Designing a minibinder against TonB

An extended stretch of protein poses a mixed chemical problem. Its backbone needs hydrogen-bond partners, its oily side chains need shelter from water, and its charges need either water or an opposite charge. The target here, protein TonB from a Gammaproteobacteria bacterium, presents all of these to an 84-residue minibinder.

Target sequence: MNLNFKFKAKRQGVFADGSYVPIFQVPPQYPRRAMERGIEGCVLLEYTVTIAGAVSNPTVIKAIPPNLFDRAATRAALRYKYKPLIRDGVAVPVEGVRQRITFVLESAEKGPGYIPANCVGQM

Starting binder: PPEAIEEEPEELDLEDENGDSAYFYAVRVGGRVRIVVYAMIRRGRVVELWRAEVDLPDKRRRSREELREIAVELARQVVRLVRQ

In silico complex, binder last:
Amino acid sequence: MNLNFKFKAKRQGVFADGSYVPIFQVPPQYPRRAMERGIEGCVLLEYTVTIAGAVSNPTVIKAIPPNLFDRAATRAALRYKYKPLIRDGVAVPVEGVRQRITFVLESAEKGPGYIPANCVGQM
Amino acid sequence: PPEAIEEEPEELDLEDENGDSAYFYAVRVGGRVRIVVYAMIRRGRVVELWRAEVDLPDKRRRSREELREIAVELARQVVRLVRQ
């Protein structure tokens, strides 16, 4: 089939070969108060991926600033999907999966590798 | 703006010699469909995860098979773009 539409592709992340990575991520909803105040940040989550590839029991390991982006990050992660991990022909859960979610306000000066300044070296 | 995911992500068969893989899902809103592809592209010792999407008219509601065919082509275009 000849496709004659245009699309934009965006790199979501770079992972070591063999890493357990999501096959579907949703952007978090930016908290209104943070957006209005121009505050950026990040949240490090830890969670279990179920045998169906869904995220369960997300826990906030660290949030910067504290108590601002936690809920948005958790809500987004609960919608993530992974390819089920198969061991000996059986799907098994994967515990201790960590994901950093950044909250970045868009601007022309921010390239694809941008990390909020308050998050550099902190996770 | 909220996003509604109507279907579970589905693995795409790219028949790719480089070991690349992809998954897609579709979101239907107001007579349109957005097809989203996640491509996992092997580059040396890393895997890059790329997201691409297209938004198409869908008043006559394409079948899942039709959406998959579009998604496969989109994923192949992403792989070609990344590997240039």
């Amino acid at each position: 089939m000849n496709l004659n539409f245009k699309f934009k592709a965006k790199r979501q992340g770079v992972f070591a070969d063999g890493s357990y990575v999501p096959i579907f991520q949703v952007p978090p909803q930016y908290p209104r108060r943070a957006m209005e105040r121009g505050i950026e940040g990040c949240v490090l989550l830890e969670y279990t991926v179920t045998i169906a590839g869904a995220v369960s029991n997300p826990t906030v390991i660290k949030a910067i600033p504290p108590n601002l982006f936690d809920r948005a990050a958790t809500r987004a992660a609960l919608r993530y999907k992974y390819k089920p991990l198969i061991r000996d022909g059986v799907a098994v859960p994967v515990e201790g999966v960590r994901q950093r979610i950044t909250f970045v306000l868009e601007s022309a000066e921010k390239g694809p590798g941008y990390i909020p300044a308050n998050c550099v070296g902190q996770m | 703006p909220p996003e509604a995911i109507e279907e579970e992500p589905e693995e795409l068969d790219l028949e790719d010699e480089n070991g690349d893989s992809a998954y897609f899902y579709a979101v239907r809103v107001g007579g349109r469909v957005r097809i989203v592809v996640y491509a996992m592209i092997r580059r040396g010792r890393v895997v890059e995860l790329w997201r691409a999407e297209v938004d198409l008219p869908d008043k006559r509601r394409r079948s899942r098979e039709e959406l998959r065919e579009i998604a496969v082509e989109l994923a192949r275009q992403v792989v070609r773009l990344v590997r240039q």

All structures and outcomes here are computed, and none has been checked by experiment.

At the start, the binder's third strand pairs with a target strand, while its helix lies against the target's N-terminal segment. Each round edits the baseline, meaning the best design so far. Edits are always to the binder, and target residues are labelled as such.

Round 1 makes R42M. R42, on the second strand, forms a salt bridge with target D17. Is the variant predicted to bind better than the baseline, worse, or the same?

Prediction: worse. M42 only grazes target D17, and V47 loses its contact there too. An uncharged methionine cannot pair with the carboxylate, which probably explains the decline.

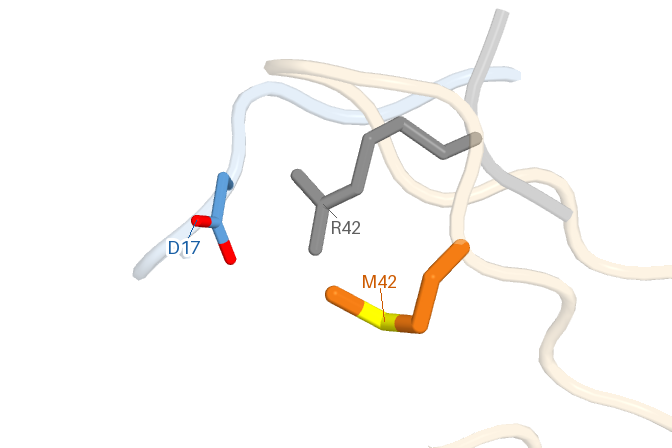
R42M beside target D17, with the old side chain in gray, the new one in orange and the target in blue. In every panel, a dashed line is a polar contact in that particular model; some don't hold up in repeat predictions, and the text doesn't count them.

Round 2 makes E6Y+R51V+E53T. Loop residue E6 has no lasting contact. On the third strand, R51 pairs backbones with target K10 and rests against target Q12, while E53 grazes target F7 and K8. Which tag fits: better, worse or tie?

Prediction: worse. The variant has no reliable modelled placement, so contacts cannot explain the result or single out an edit.

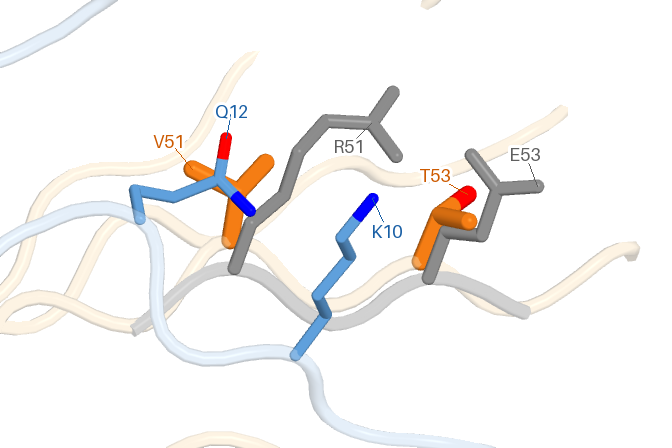
R51V and E53T, laid onto the earlier design's pose, with target K10 and Q12.

Round 3 makes V27E+R45P+E53T. V27, on the first strand, makes no stable contact. Loop residue R45 shares a backbone hydrogen bond with target D17, and E53 skims target F7 and K8. Does this improve predicted binding?

Prediction: no, it stays about the same. E27 remains out of contact, and T53 gains a backbone bond to target K8. P45 keeps its bond to target D17, presumably through the carbonyl, since proline has no amide hydrogen.

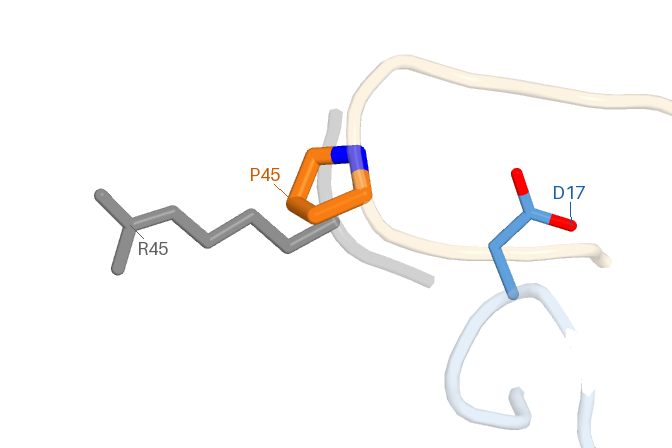
R45P with target D17.

Round 4 makes P1S, at a terminal residue with no persistent target contact. Is modelled binding impaired?

Prediction: no, it is preserved. S1 also stays clear of the target. Y23 loses its contacts with target K83, which suggests they are dispensable.

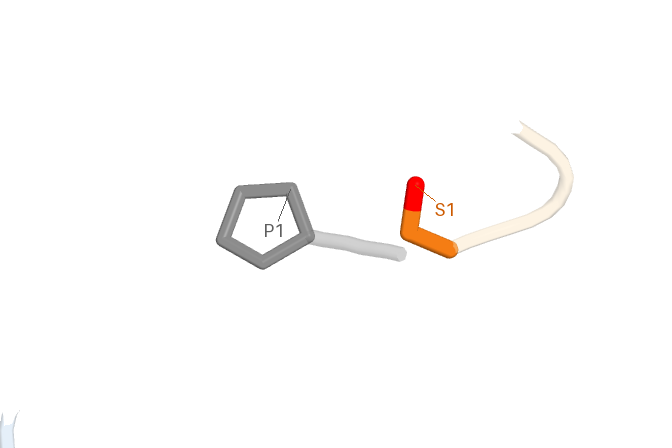
P1S, with the old binder laid onto the new pose and no target residue close enough to draw.

Round 5 makes V46T. V46, on the third strand, sits against target V14. Does the edit strengthen predicted binding?

Prediction: no, it is about the same. T46 still meets target V14, probably because threonine has nearly the same branched shape as valine.

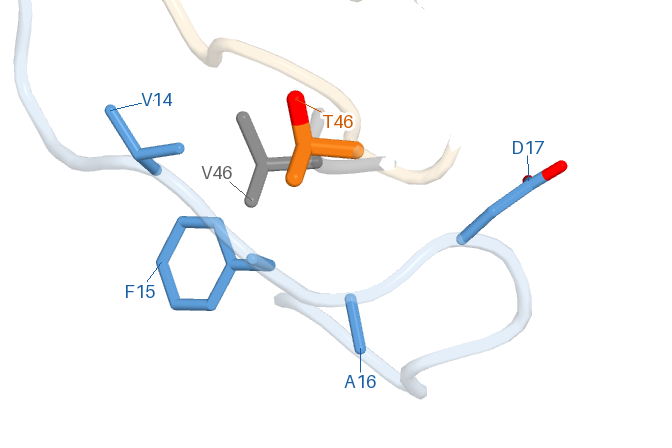
V46T with target V14, F15, A16 and D17.

Round 6 makes Y38W+R51Y+E73M. Y38, on the second strand, covers target I23, F24 and Q25 and hydrogen-bonds to the last one's backbone. R51 meets target K10 and Q12, and helix residue E73 touches target L3. Is the variant expected to be better, worse or the same?

Prediction: far worse. No dependable pose emerges. The bulky rings at 38 and 51 may crowd the interface, but neither edit is tested alone.

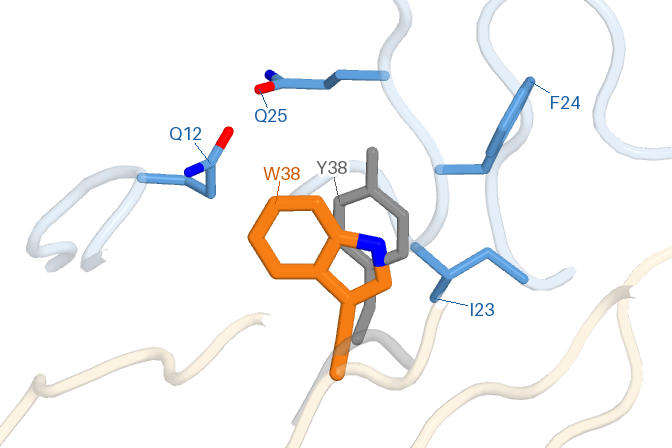
Y38W, laid onto the earlier design's pose, with target Q12, I23, F24 and Q25.

Round 7 makes L74K. L74, in the helix, nestles against target F5 and F7. Would you tag this better, worse or tie?

Prediction: worse. K74 keeps only the contact with target F7, while V54 loses target F5 and E73 loses target L3. A charged amine likely suits this oily cluster poorly.

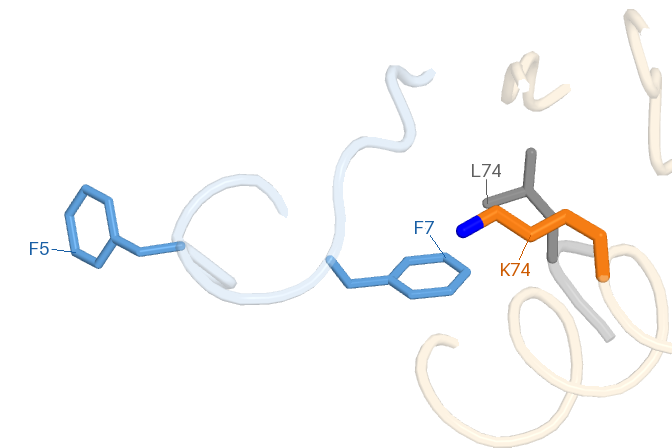
L74K with target F5 and F7.

Round 8 makes E8A+V46A+V47S. Loop residue E8 has no regular partner. V46 touches target V14, while V47 pairs backbones with target F15 and leans on target D17. Does predicted binding go up?

Prediction: no, it goes down. A8 still has no partner, A46 hardly reaches the target, and S47 keeps only the backbone bond. Removing two valines plausibly costs both packing and strand stability, though the edits are not separated.

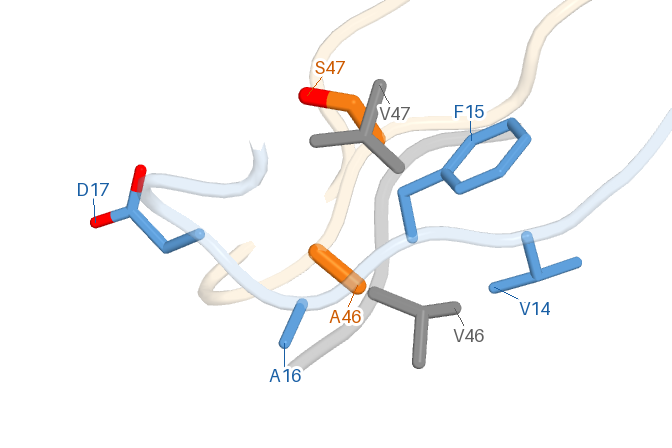
V47S and V46A with target V14, F15, A16 and D17.

Round 9 makes E48Q+E69D+Q77A. E48, on the third strand, lies along target R11 and forms a salt bridge with it. In the helix, E69 grazes target M1 and Q77 touches target F7. Is modelled binding impaired?

Prediction: no, it is preserved. Q48 loses the salt bridge but still lies along target R11, D69 is out of contact, and A77 still reaches target F7. This bridge appears expendable, although new contacts from M40 to target I23 and L56 to target F5 may compensate.

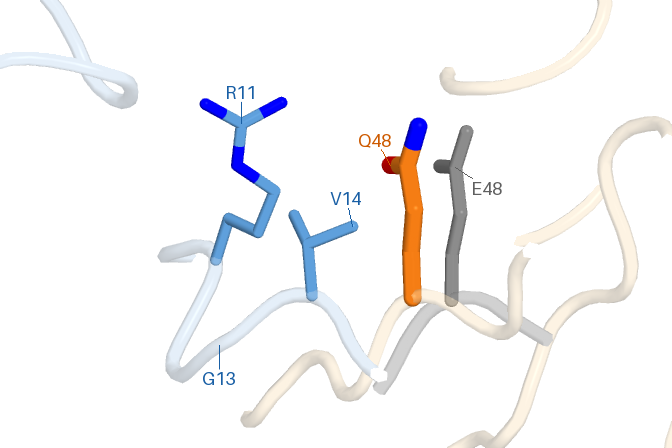
E48Q with target R11, G13 and V14.

Round 10 makes S21T, at a first-strand position with no settled target contact. Does it strengthen predicted binding?

Prediction: no, there is little change. T21 has no steady partner either, so its extra methyl group seems to add nothing to the interface.

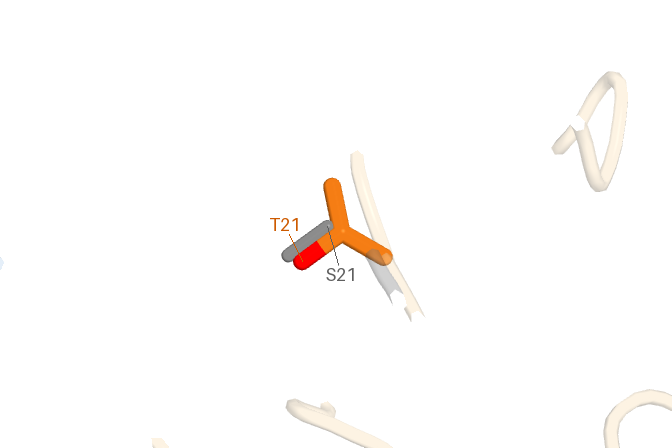
S21T, with no target residue close enough to draw.

Round 11 makes E48F+R51Q+Q77N. E48 pairs with target R11, R51 meets target K10 and Q12, and Q77 touches target F7. Should this variant come out better, worse or the same?

Prediction: far worse. The binder cannot be placed with confidence, leaving no contacts to explain the drop or apportion it among the edits.

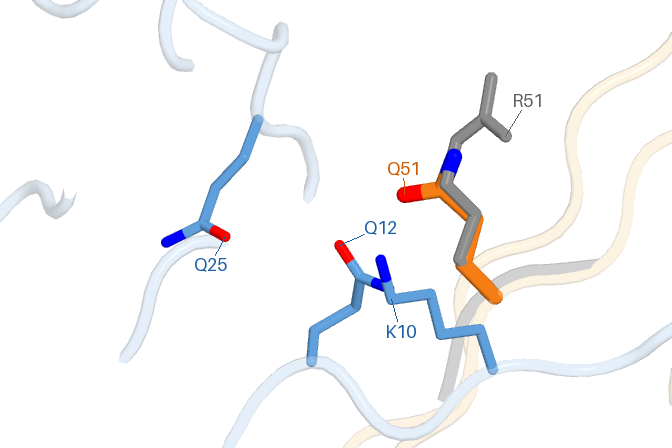
R51Q, laid onto the earlier design's pose, with target K10, Q12 and Q25.

Round 12 makes Q77R alone, replacing the helix glutamine that rests on target F7. Better, worse or tie?

Prediction: tie. R77 reaches the backbone of target L3 and F5 with hydrogen bonds and lies against target F5 and F7. Arginine's long chain and polar tip suit that combination, yet added contacts bring no clear gain.

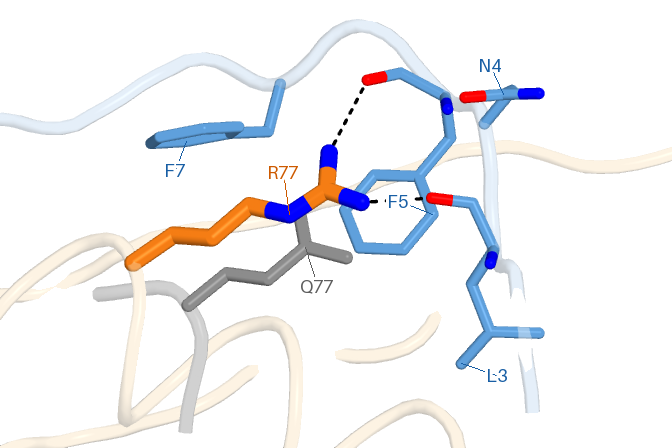
Q77R with target L3, N4, F5 and F7.

Round 13 makes Y38S+R45P+Q77R. Y38 spans target I23, F24 and Q25, R45 bonds through its backbone to target D17, and Q77 touches target F7. Does predicted binding improve?

Prediction: yes, by a large margin, and this becomes the baseline. S38 hydrogen-bonds to the backbone of target I23 and touches target F24. P45 keeps its bond, and R77 repeats its round 12 contacts. Y23 now reaches target F24, M40 target I23, and L49 target Q25.

The small serine may let the surfaces settle closer. R45P and Q77R each appeared in a tie, which points toward Y38S, but the gain could need the combination.

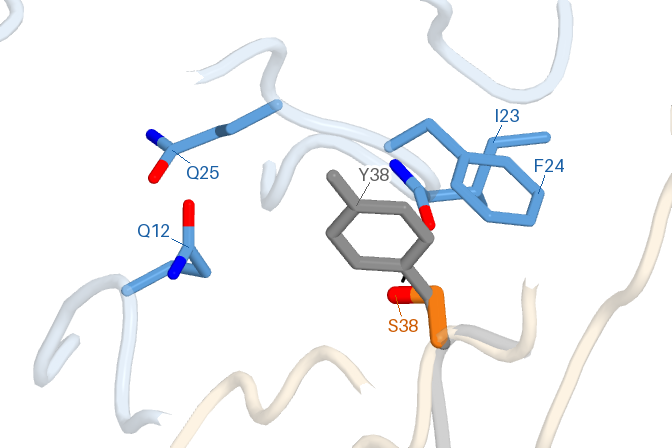
Y38S with target Q12, I23, F24 and Q25.

Round 14 makes S38N+L49K+E73Y. S38 meets target I23 and F24, and E73 touches target F5. L49, on the third strand, pairs backbones with target Q12 and G13 and fits against target Q12, F15 and Q25. Is modelled binding impaired?

Prediction: yes, it is impaired. New hydrogen bonds join K49 to target Q25 and the backbone of target P22, and Y73 to the backbone of target L3. However, N38 and Y23 lose target F24, P9 loses target I23, and L74 loses target F5. The polar gains apparently fail to repay the lost packing.

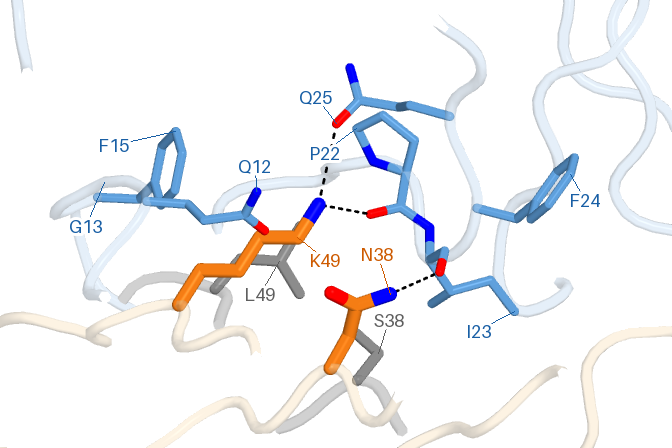
L49K and S38N with target Q12, G13, F15, P22, I23, F24 and Q25.

Round 15 makes M40R. M40, on the second strand, rests on target I23. Does the edit strengthen predicted binding?

Prediction: yes, and it is carried forward. R40 touches both target V21 and I23, with no salt bridge. Its longer chain may cover more of this nonpolar patch while leaving the charged tip in water.

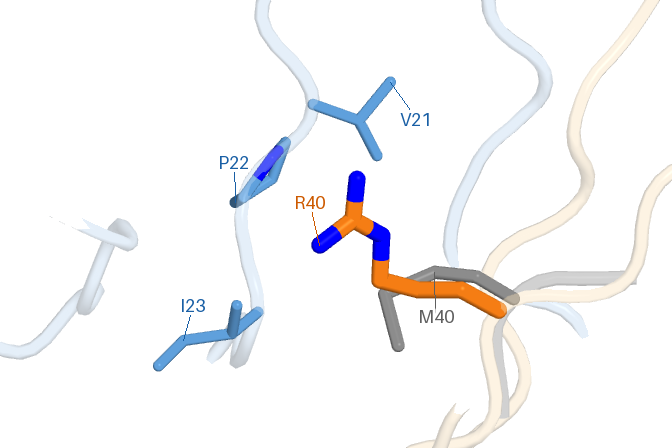
M40R with target V21, P22 and I23.

Round 16 makes F24W+V27E+R51V. Binder F24, on the first strand, grazes target F24, and V27 has no steady contact. R51 now pairs backbones with target K10, touches target Q12 and P27, and bonds to the backbone of target Q25. Is the variant predicted to be better, worse or the same?

Prediction: better, and all three edits join the baseline. W24 only brushes target F24, as E27 does target R79. V51 keeps the strand pairing and fits against target Q12, Q25 and P27. S38 switches its hydrogen bond to the backbone of target Q25, R40 loses target V21, and E8 gains a salt bridge with target K81.

A compact, strand-favoring valine may fit well here. However, R51V also appeared in the round 2 loss, so its value may depend on the accompanying residues.

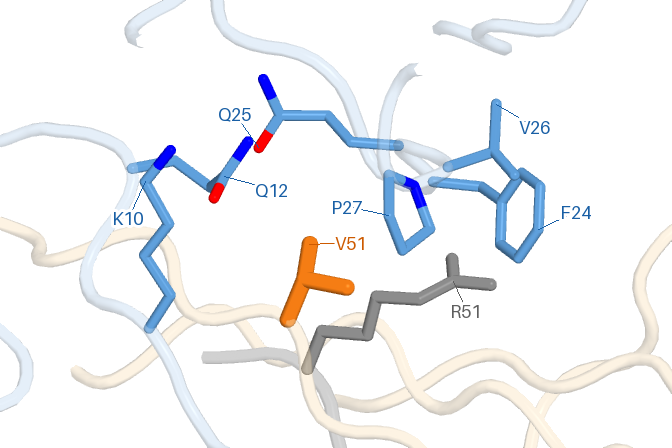
R51V with target K10, Q12, F24, Q25, V26 and P27.

Round 17 makes P9Y+E48S+R77L. Loop residue P9 touches target F24 and K81. E48 bridges to target R11 and touches target V14, while R77 bonds to the backbone of target L3 and F5 and lies against target F5 and F7. Which tag applies: better, worse or tie?

Prediction: worse. Y9 keeps the same partners, but S48 merely touches target R11 and L77 only target F7. The bridge from E8 to target K81 also disappears. Since round 9 tolerated losing the E48 bridge, accumulated losses are a likelier cause than that one alone.

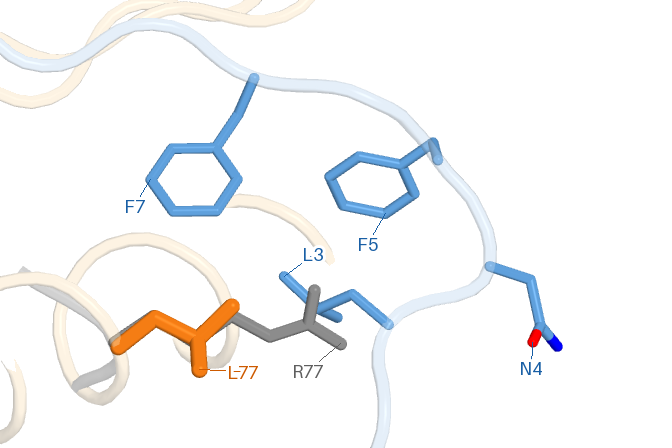
R77L with target L3, N4, F5 and F7.

The best design overall comes from round 16 and carries F24W+V27E+Y38S+M40R+R45P+R51V+Q77R. It is predicted to bind far better than the starting binder, with a confidently modelled interface.

Final binder: PPEAIEEEPEELDLEDENGDSAYWYAERVGGRVRIVVSARIRRGPVVELWVAEVDLPDKRRRSREELREIAVELARRVVRLVRQ

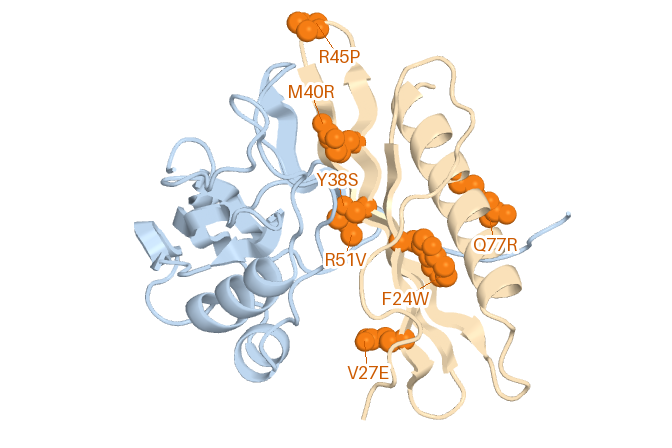
The final complex, with the target in pale blue, the binder in pale orange and side chains that differ from the start as orange spheres.

For this target, the predictions favor a binder whose residues 45 to 53 pair backbones along target K8 to D17. They favor branched side chains at 46 and 47, with threonine tolerated at 46, and leucine at 49 against target F15. A positive charge at 42 suits target D17, whereas the negative charge at 48 seems more negotiable.

Beside target V21 to P27, the favored combination is a small serine at 38, a long arginine at 40 and a compact valine at 51, although only the edit at 40 is tested alone. In the helix, a nonpolar residue at 74 suits target F5 and F7. Arginine at 77 reaches the nearby backbone but brings no clear predicted gain by itself.

The predictions argue most directly against lysine at 74 and methionine at 42. Evidence from combined edits also cautions against large rings at 38, 48 and 51, shrinking both 46 and 47, and trading nonpolar packing for extra hydrogen bonds.